Mutating a helical minibinder against a SWIM-type domain-containing protein

The target was a SWIM-type domain-containing protein from Phytophthora parasitica, and the sequence used may represent only one of its domains. All structures and outcomes described here were computed, and none rests on a binding measurement.

Target sequence: MAMCVKALVAHDRRVSNEYQYRLSRIGRFVNSSYDEEMTTVLRFTTHYVAQQIEQQYATALAKAETYNYVDDSDGGDFVVVNGVFSEHKVNLVDWRCDCDFSVSMKLPCRHAIAYRRHIKVSGPLIPWGGIDERIIQDNILDFP

Starting binder, 65 residues: SREELRRYLYLFVYELYYYYRKGDLKKMEEVLKEAERYYKEQGSEYYYYMVKSFFEVFARALLRQ

Here is the predicted structure of the unmutated complex.
């Protein structure tokens, strides 16, 4: 029992160190917002989930200016996010998207994050409302 | 300091989770209001909206029950 807990803690620390290294290489500005969001993700989810979210987050930051955003004129609760060869609807209530990543992983995708950057939300770019609470509760008390 | 703002973020999220597990939405709302007061005083709306995001996750989960 004690050895299993120590192994999980050591694994978490190695993955956390790897994420901090990547954050320092990506964040060439004093962009404490990026570091803060990823630190929070690492705190409240698994390292695997954090890797998946970071890929979407980094892509969203890189491509937010290249997407085209079409608001729902019918007063619906979605936005259409268009790429060069893609078109995806993002739900503005739960931040879920119809893209393969969002449907299969049930995690915030680059389209939702990119739109939140586009509209310059005051809070986090990663929409925690789009994350299943079971993922959070599985990890909220796992750290010493 | 940023470290202090982060420590309070974690505290507020743990308090939200605690009352979520008790099914106590009113207490969760009180935690959110305390976070609003604290972060408004600190001049940091980013962290307030981070706490609010966790509140929405847990509140939505309660409504599904």
């Amino acid at each position: 029992m004690a050895m299993c807990v120590k192994a999980l803690v050591a694994h978490d620390r190695r993955v956390s160190n790897e994420y901090q290294y990547r954050l320092s290489r990506i964040g060439r500005f004093v962009n404490s917002s990026y570091d803060e969001e990823m630190t929070t993700v690492l705190r409240f989810t698994t390292h695997y989930v954090a890797q998946q979210i970071e890929q979407q987050y980094a892509t969203a930051l890189a491509k937010a200016e290249t997407y085209n955003y079409v608001d729902d004129s019918d007063g619906g609760d979605f936005v259409v996010v268009n790429g060069v060869f893609s078109e995806h609807k993002v739900n503005l209530v739960d931040w879920r998207c119809d893209c393969d990543f969002s449907v299969s992983m049930k995690l915030p995708c680059r389209h939702a994050i990119a739109y939140r950057r586009h509209i310059k939300v005051s809070g986090p770019l990663i929409p925690w409302g789009g994350i299943d609470e079971r993922i959070i509760q599985d990890n909220i008390l796992d750290f010493p | 300091s940023r470290e202090e703002l982060r420590r309070y973020l974690y505290l507020f999220v743990y308090e939200l989770y605690y009352y979520y597990r008790k099914g106590d939405l009113k207490k969760m709302e009180e935690v959110l209001k305390e976070a609003e007061r604290y972060y408004k005083e600190q001049g940091s709306e980013y962290y307030y909206y981070m706490v609010k995001s966790f509140f929405e996750v847990f509140a939505r989960a309660l409504l599904r029950q």

The site combined helices and loops of the target. One helical stretch presented Ser32, Glu36, Thr40, Arg43 and Phe44. Another part of the chain supplied a loop through Ser122, Gly123 and Pro124, followed by Trp128, Glu133, Ile136, Gln137 and Ile140. The binder met this surface with its first and third helices. Each variant was made from the running best, initially the starting design, and compared with it.

1. The mutation R6E was predicted to destabilize the complex. Arg6, in the binder's first helix, had formed a salt bridge with Glu36 of the target, whereas Glu6 only grazed the target's Thr39. The hydrogen bond from binder Tyr47 to Glu36 disappeared as well. Reversing the charge replaced an attractive pair with neighboring carboxylates, which probably disturbed the arrangement around Glu36. The starting design remained the running best.

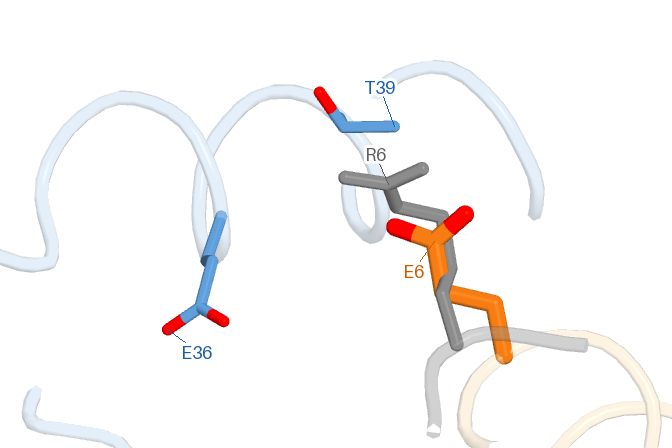
R6E beside target Glu36 and Thr39, with the old side chain in gray, the new one in orange and the target's residues in blue. Dashes in these pictures mark polar contacts in a single prediction; only those that persist from model to model count as bonds in the text.

2. With R6Q, predicted affinity decreased. Glutamine is polar but uncharged, so it could not keep the salt bridge, and it made only glancing contact with target Glu36 and Thr39. The binder's Arg2 formed a salt bridge with Glu36 instead, but this evidently did not make up the loss. Since a neutral side chain also fell short, position 6 seemed to benefit from the positive charge or reach of arginine. The mutation was not kept.

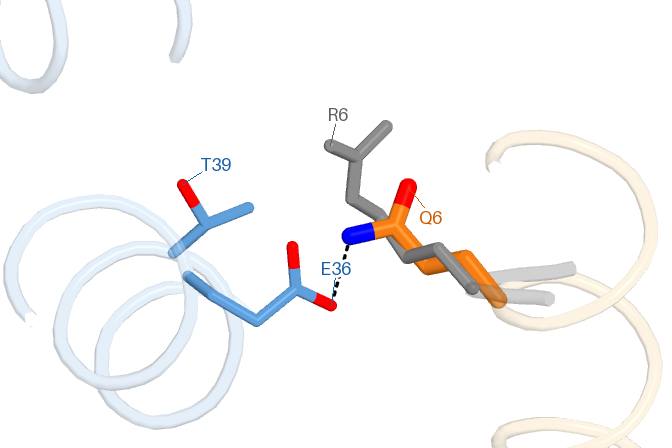
R6Q with Glu36 and Thr39 of the target.

3. The M50N variant was superior by the score. Met50, in the binder's third helix, had lain against target Thr40, Pro124 and Trp128, and the shorter Asn50 retained only the contact with Pro124. The contacts alone therefore did not explain the gain. One possibility is that a polar amide suited this spot, close to the target's acidic Glu37, better than a nonpolar methionine did. This variant became the running best.

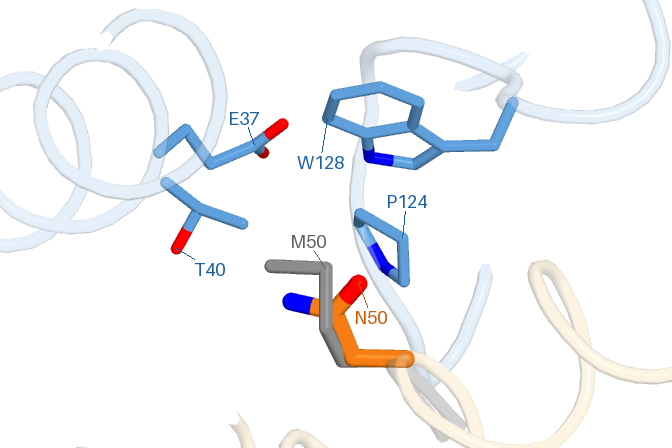
M50N among target Glu37, Thr40, Pro124 and Trp128.

4. L11F left predicted affinity about the same. Leu11, in the first helix, had made no consistent contact with the target, and the larger Phe11 reached Val5 near the target's amino terminus. The position apparently accepted either hydrophobic side chain, and the added contact brought no clear benefit. Leucine was retained.

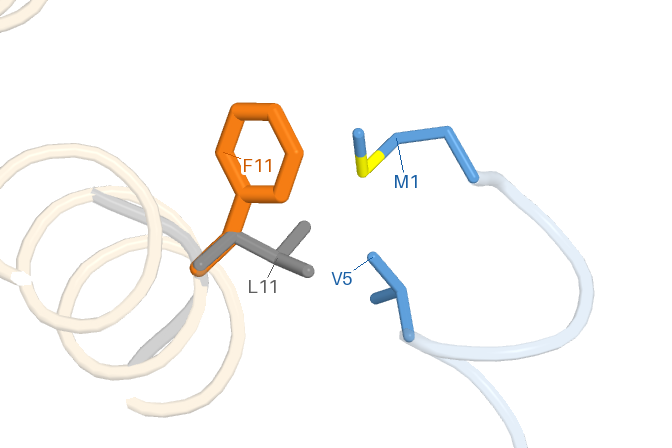
L11F near target Met1 and Val5, with the previous binder superimposed on the new pose.

5. The mutation S53E was predicted to stabilize the complex. Ser53, about one helical turn beyond Asn50, had touched only the target's Trp128. Glu53 formed a salt bridge with target Arg116, rested against Pro124 and Trp128, and made a hydrogen bond to the Trp128 backbone. Elsewhere, binder Asn50 gained a hydrogen bond to Trp128 and binder Arg2 gained one to the backbone of Ser32, while binder Phe58 lost contact with Glu133. Glutamate probably helped through both length and charge: its methylene groups could lie along the target's rings while its carboxylate reached partners too distant for serine. The running best now carried M50N+S53E.

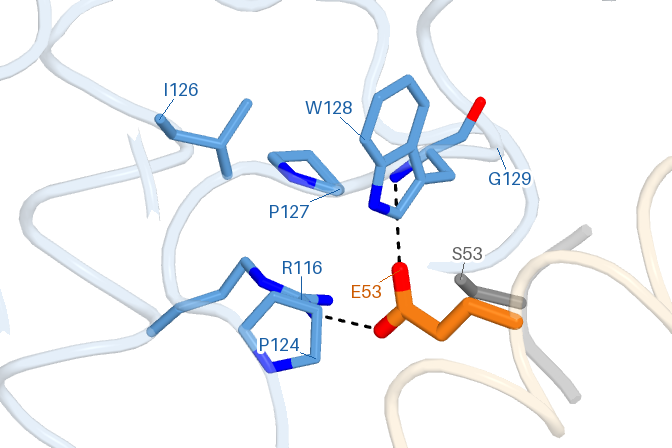
S53E with target Arg116, Pro124, Ile126, Pro127, Trp128 and Gly129.

6. R6Q, made this time in the M50N+S53E background, was again inferior by the score. Arg6 had lain along target Glu36 and Thr39 and formed its salt bridge with Glu36. Gln6 made hydrogen bonds to the Glu36 backbone and to Thr40, but binder Arg2 lost its contacts with Ser32, and Asn50 lost its hydrogen bond to Trp128. The same outcome in both backgrounds suggested that neutral hydrogen bonds were a poor exchange for the charge pair here. Arg6 stayed.

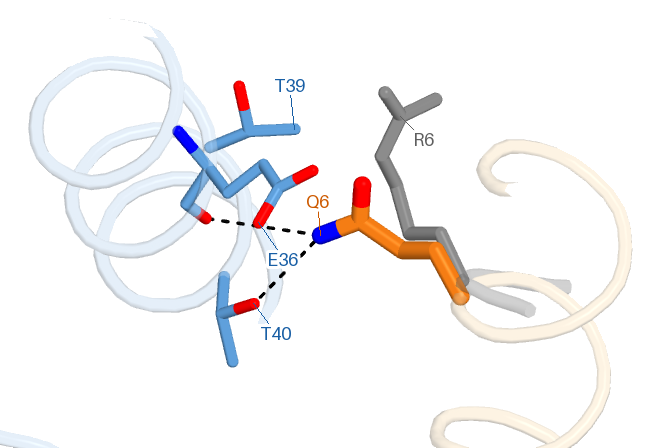
R6Q in the M50N+S53E background, with target Glu36, Thr39 and Thr40.

7. The L11R variant was much less likely to bind, by the model. Leu11 had no stable contact with the target to lose, yet with arginine in its place the binder could not be positioned reliably. The contacts offered no explanation. Because phenylalanine had been tolerated, the position may have needed a nonpolar side chain, perhaps to support the binder's own fold or because its surroundings were unsuited to a charge. The variant was discarded.

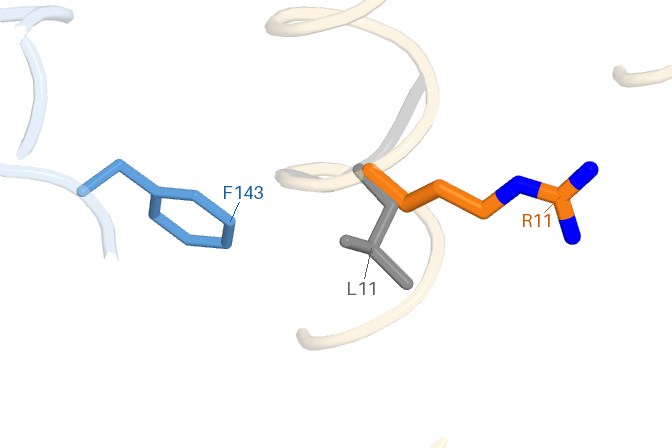
L11R near target Phe143, with the variant superimposed on the earlier design's pose.

8. R60H was predicted to leave the stability of the complex essentially unchanged. Arg60, late in the third helix, had made a hydrogen bond to the backbone of target Gly129, whereas the shorter His60 made no lasting contact with the target. Binder Arg2 also let go of Ser32. Neither interaction appeared to contribute much, as is common for flexible side chains at the edge of an interface, where water competes for hydrogen bonds. The running best kept Arg60.

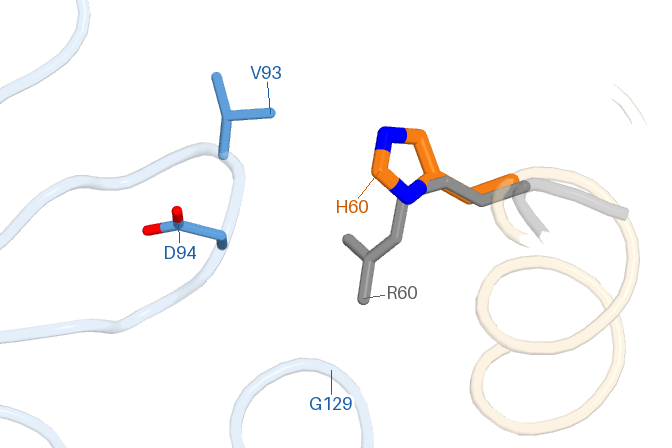
R60H with Val93, Asp94 and Gly129 of the target.

9. The Y14F variant was about level with the running best by the score. In the first helix, Tyr14 had rested on target Ile140 and Phe143. Phe14 kept the contact with Ile140 and touched Leu141 in place of Phe143, while binder Arg2 no longer lay against Ser32. The two side chains differ only by a hydroxyl group, so the ring was probably what this hydrophobic patch made use of. The mutation was not carried forward.

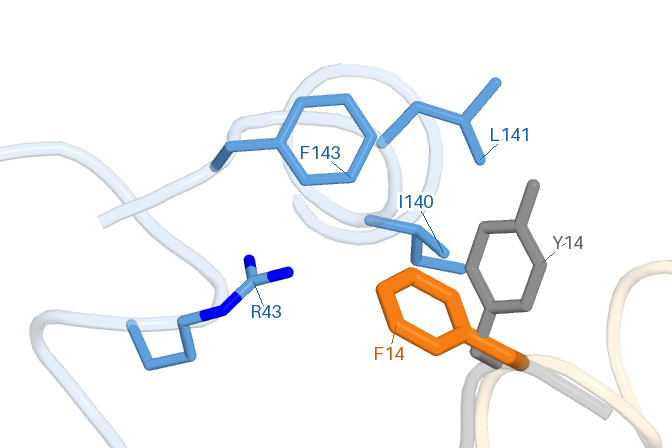
Y14F beside target Arg43, Ile140, Leu141 and Phe143.

10. Predicted affinity decreased sharply with Y46E. Tyr46, near the start of the third helix, had covered Gly123 and Pro124 of the target loop. Glu46 found no steady partner on the target, the binder shifted its pose, and its Arg2 lost contact with Ser32 and Glu36. Glycine and proline offer a surface well suited to a flat aromatic ring and little to satisfy a carboxylate. The shift suggested that Tyr46 had helped to seat the whole binder, and the tyrosine was retained.

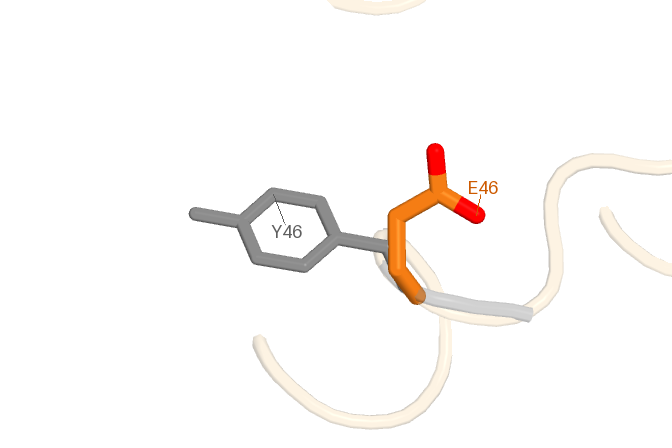
Y46E, with the previous binder superimposed on the new pose and no target residue near enough to be drawn.

11. The Y49F variant was about as likely to bind as the running best, by the model. Tyr49, a turn along from Tyr46, had lain against target Ser122 and Gly123, and Phe49 did the same. The only loss was the distant contact between binder Tyr14 and target Phe143. As at position 14, the hydroxyl seemed dispensable provided that the ring remained. The running best was unchanged.

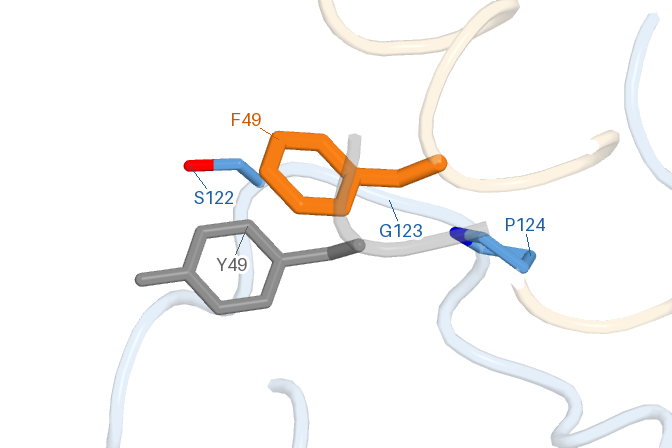
Y49F against the target loop residues Ser122, Gly123 and Pro124.

12. N50Q made no appreciable difference to predicted affinity. Gln50, longer by one methylene group, kept the contact that Asn50 had made with target Pro124 but not its hydrogen bond to Trp128. Elsewhere, binder Tyr14 gained a contact with target Leu8, and binder Phe58 regained one with Glu133. The result fitted the idea that position 50 suited a polar amide, and it suggested that this particular hydrogen bond was not essential. Asn50 remained in place.

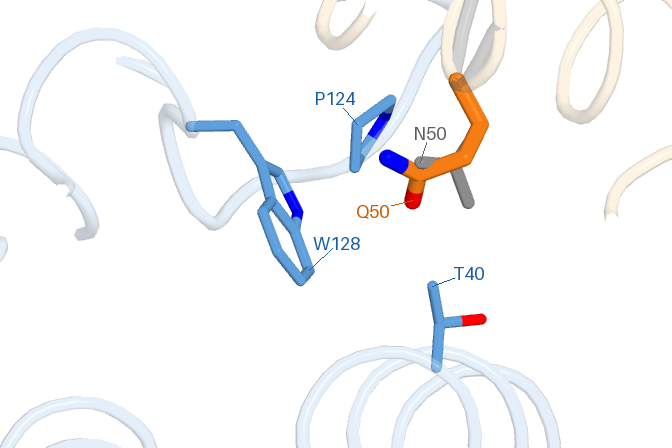
N50Q with target Thr40, Pro124 and Trp128, the previous binder being superimposed on the new pose.

13. The mutation Y10D was predicted to destabilize the complex severely. Tyr10, in the first helix, had lain against target Arg43 and Phe44. Asp10 still touched both and even added a salt bridge with Arg43, but binder Arg2 lost its contacts with Ser32 and binder Glu53 no longer rested against Trp128. A small carboxylate probably could not replace the broad surface that an aromatic ring presents to an arginine and a phenylalanine. Aspartate is also costly to shield from water and a poor helix former. The variant was set aside.

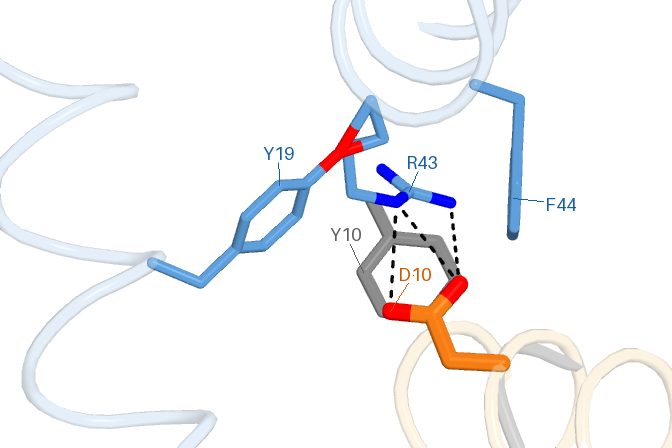
Y10D with target Tyr19, Arg43 and Phe44, the previous binder being superimposed on the new pose.

14. The V13P variant was far inferior by the score. Val13 had touched the target's Phe44, and Pro13 did too, so the local contact did not account for the decline. Proline lacks the backbone amide hydrogen needed to continue a helix, and here it fell in the middle of the first helix. A distortion of that helix was the likely cause, consistent with binder Arg2, at its tip, losing contact with Ser32 and Glu36. Valine was kept.

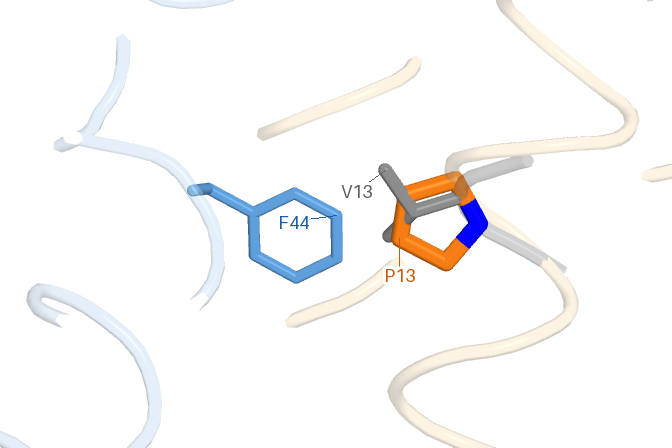
V13P next to target Phe44, with the previous binder superimposed on the new pose.

15. With E45K, predicted affinity fell steeply. Glu45, at the beginning of the third helix, had touched target Ser122 and made a hydrogen bond to it. The lysine variant had no dependable binding pose, so its contacts could not be assessed. Lysine cannot accept a hydrogen bond as a carboxylate does, and a positive charge is generally unfavorable at the amino end of a helix. Either effect may have contributed. Glu45 was retained.

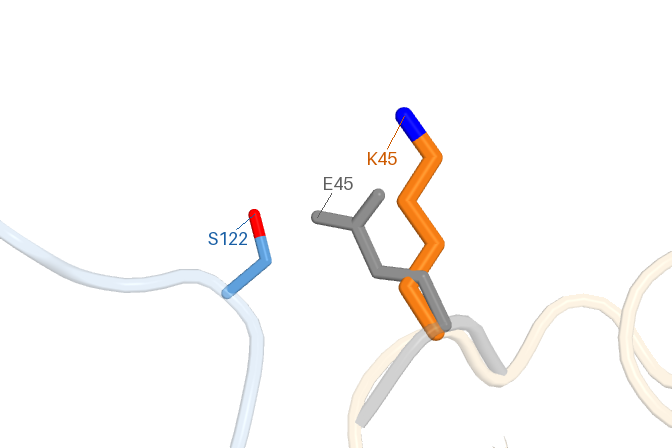
E45K near target Ser122, with the variant superimposed on the earlier design's pose.

16. Y47K made the design much less likely to bind, by the model. Tyr47, in the third helix, had both rested against target Glu36 and made a hydrogen bond to it. Although lysine could in principle pair with that glutamate, no trustworthy placement of the variant emerged. The rigid ring and its well-placed hydroxyl presumably supplied a fit that a flexible, charged chain could not. The mutation was not adopted.

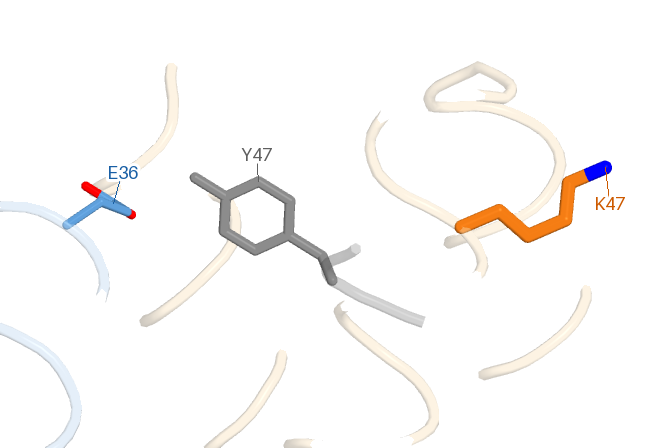
Y47K near target Glu36, with the variant superimposed on the earlier design's pose.

The best design overall was M50N+S53E. It was far superior to the starting design by the score, and its interface was predicted with confidence.

Final binder sequence: SREELRRYLYLFVYELYYYYRKGDLKKMEEVLKEAERYYKEQGSEYYYYNVKEFFEVFARALLRQ

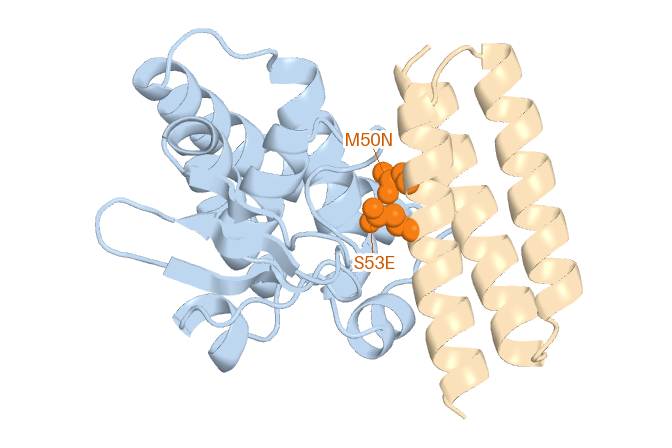
The whole final complex, with the target in pale blue, the binder in pale orange and the side chains changed by M50N+S53E as orange spheres.

Against this target, the predictions favored a binder that combined aromatic surfaces with a few well-placed polar groups. On the first helix, they favored arginine at position 6 to pair with target Glu36, tyrosine at position 10 over Arg43 and Phe44, and a nonpolar, helix-compatible residue at position 13. On the third helix, they favored Glu45 beside target Ser122, Tyr46 over Gly123 and Pro124, and Tyr47 against Glu36. The gains came around target Pro124 and Trp128, from an amide at position 50 and a glutamate at position 53 that reached Arg116. Binder Tyr17, Phe54, Val57 and Phe58 added nonpolar contact and Arg64 paired with target Glu133, but these positions were never varied.

Tyrosine and phenylalanine served about equally at positions 14 and 49, as did leucine and phenylalanine at 11, asparagine and glutamine at 50, and arginine and histidine at 60. The predictions disfavored removing or reversing the charge at position 6, reversing it at 45, introducing a charge at 11, and placing proline within the first helix. They also weighed heavily against exchanging the tyrosines at 10, 46 and 47 for charged residues, even where the target offered an opposite charge nearby.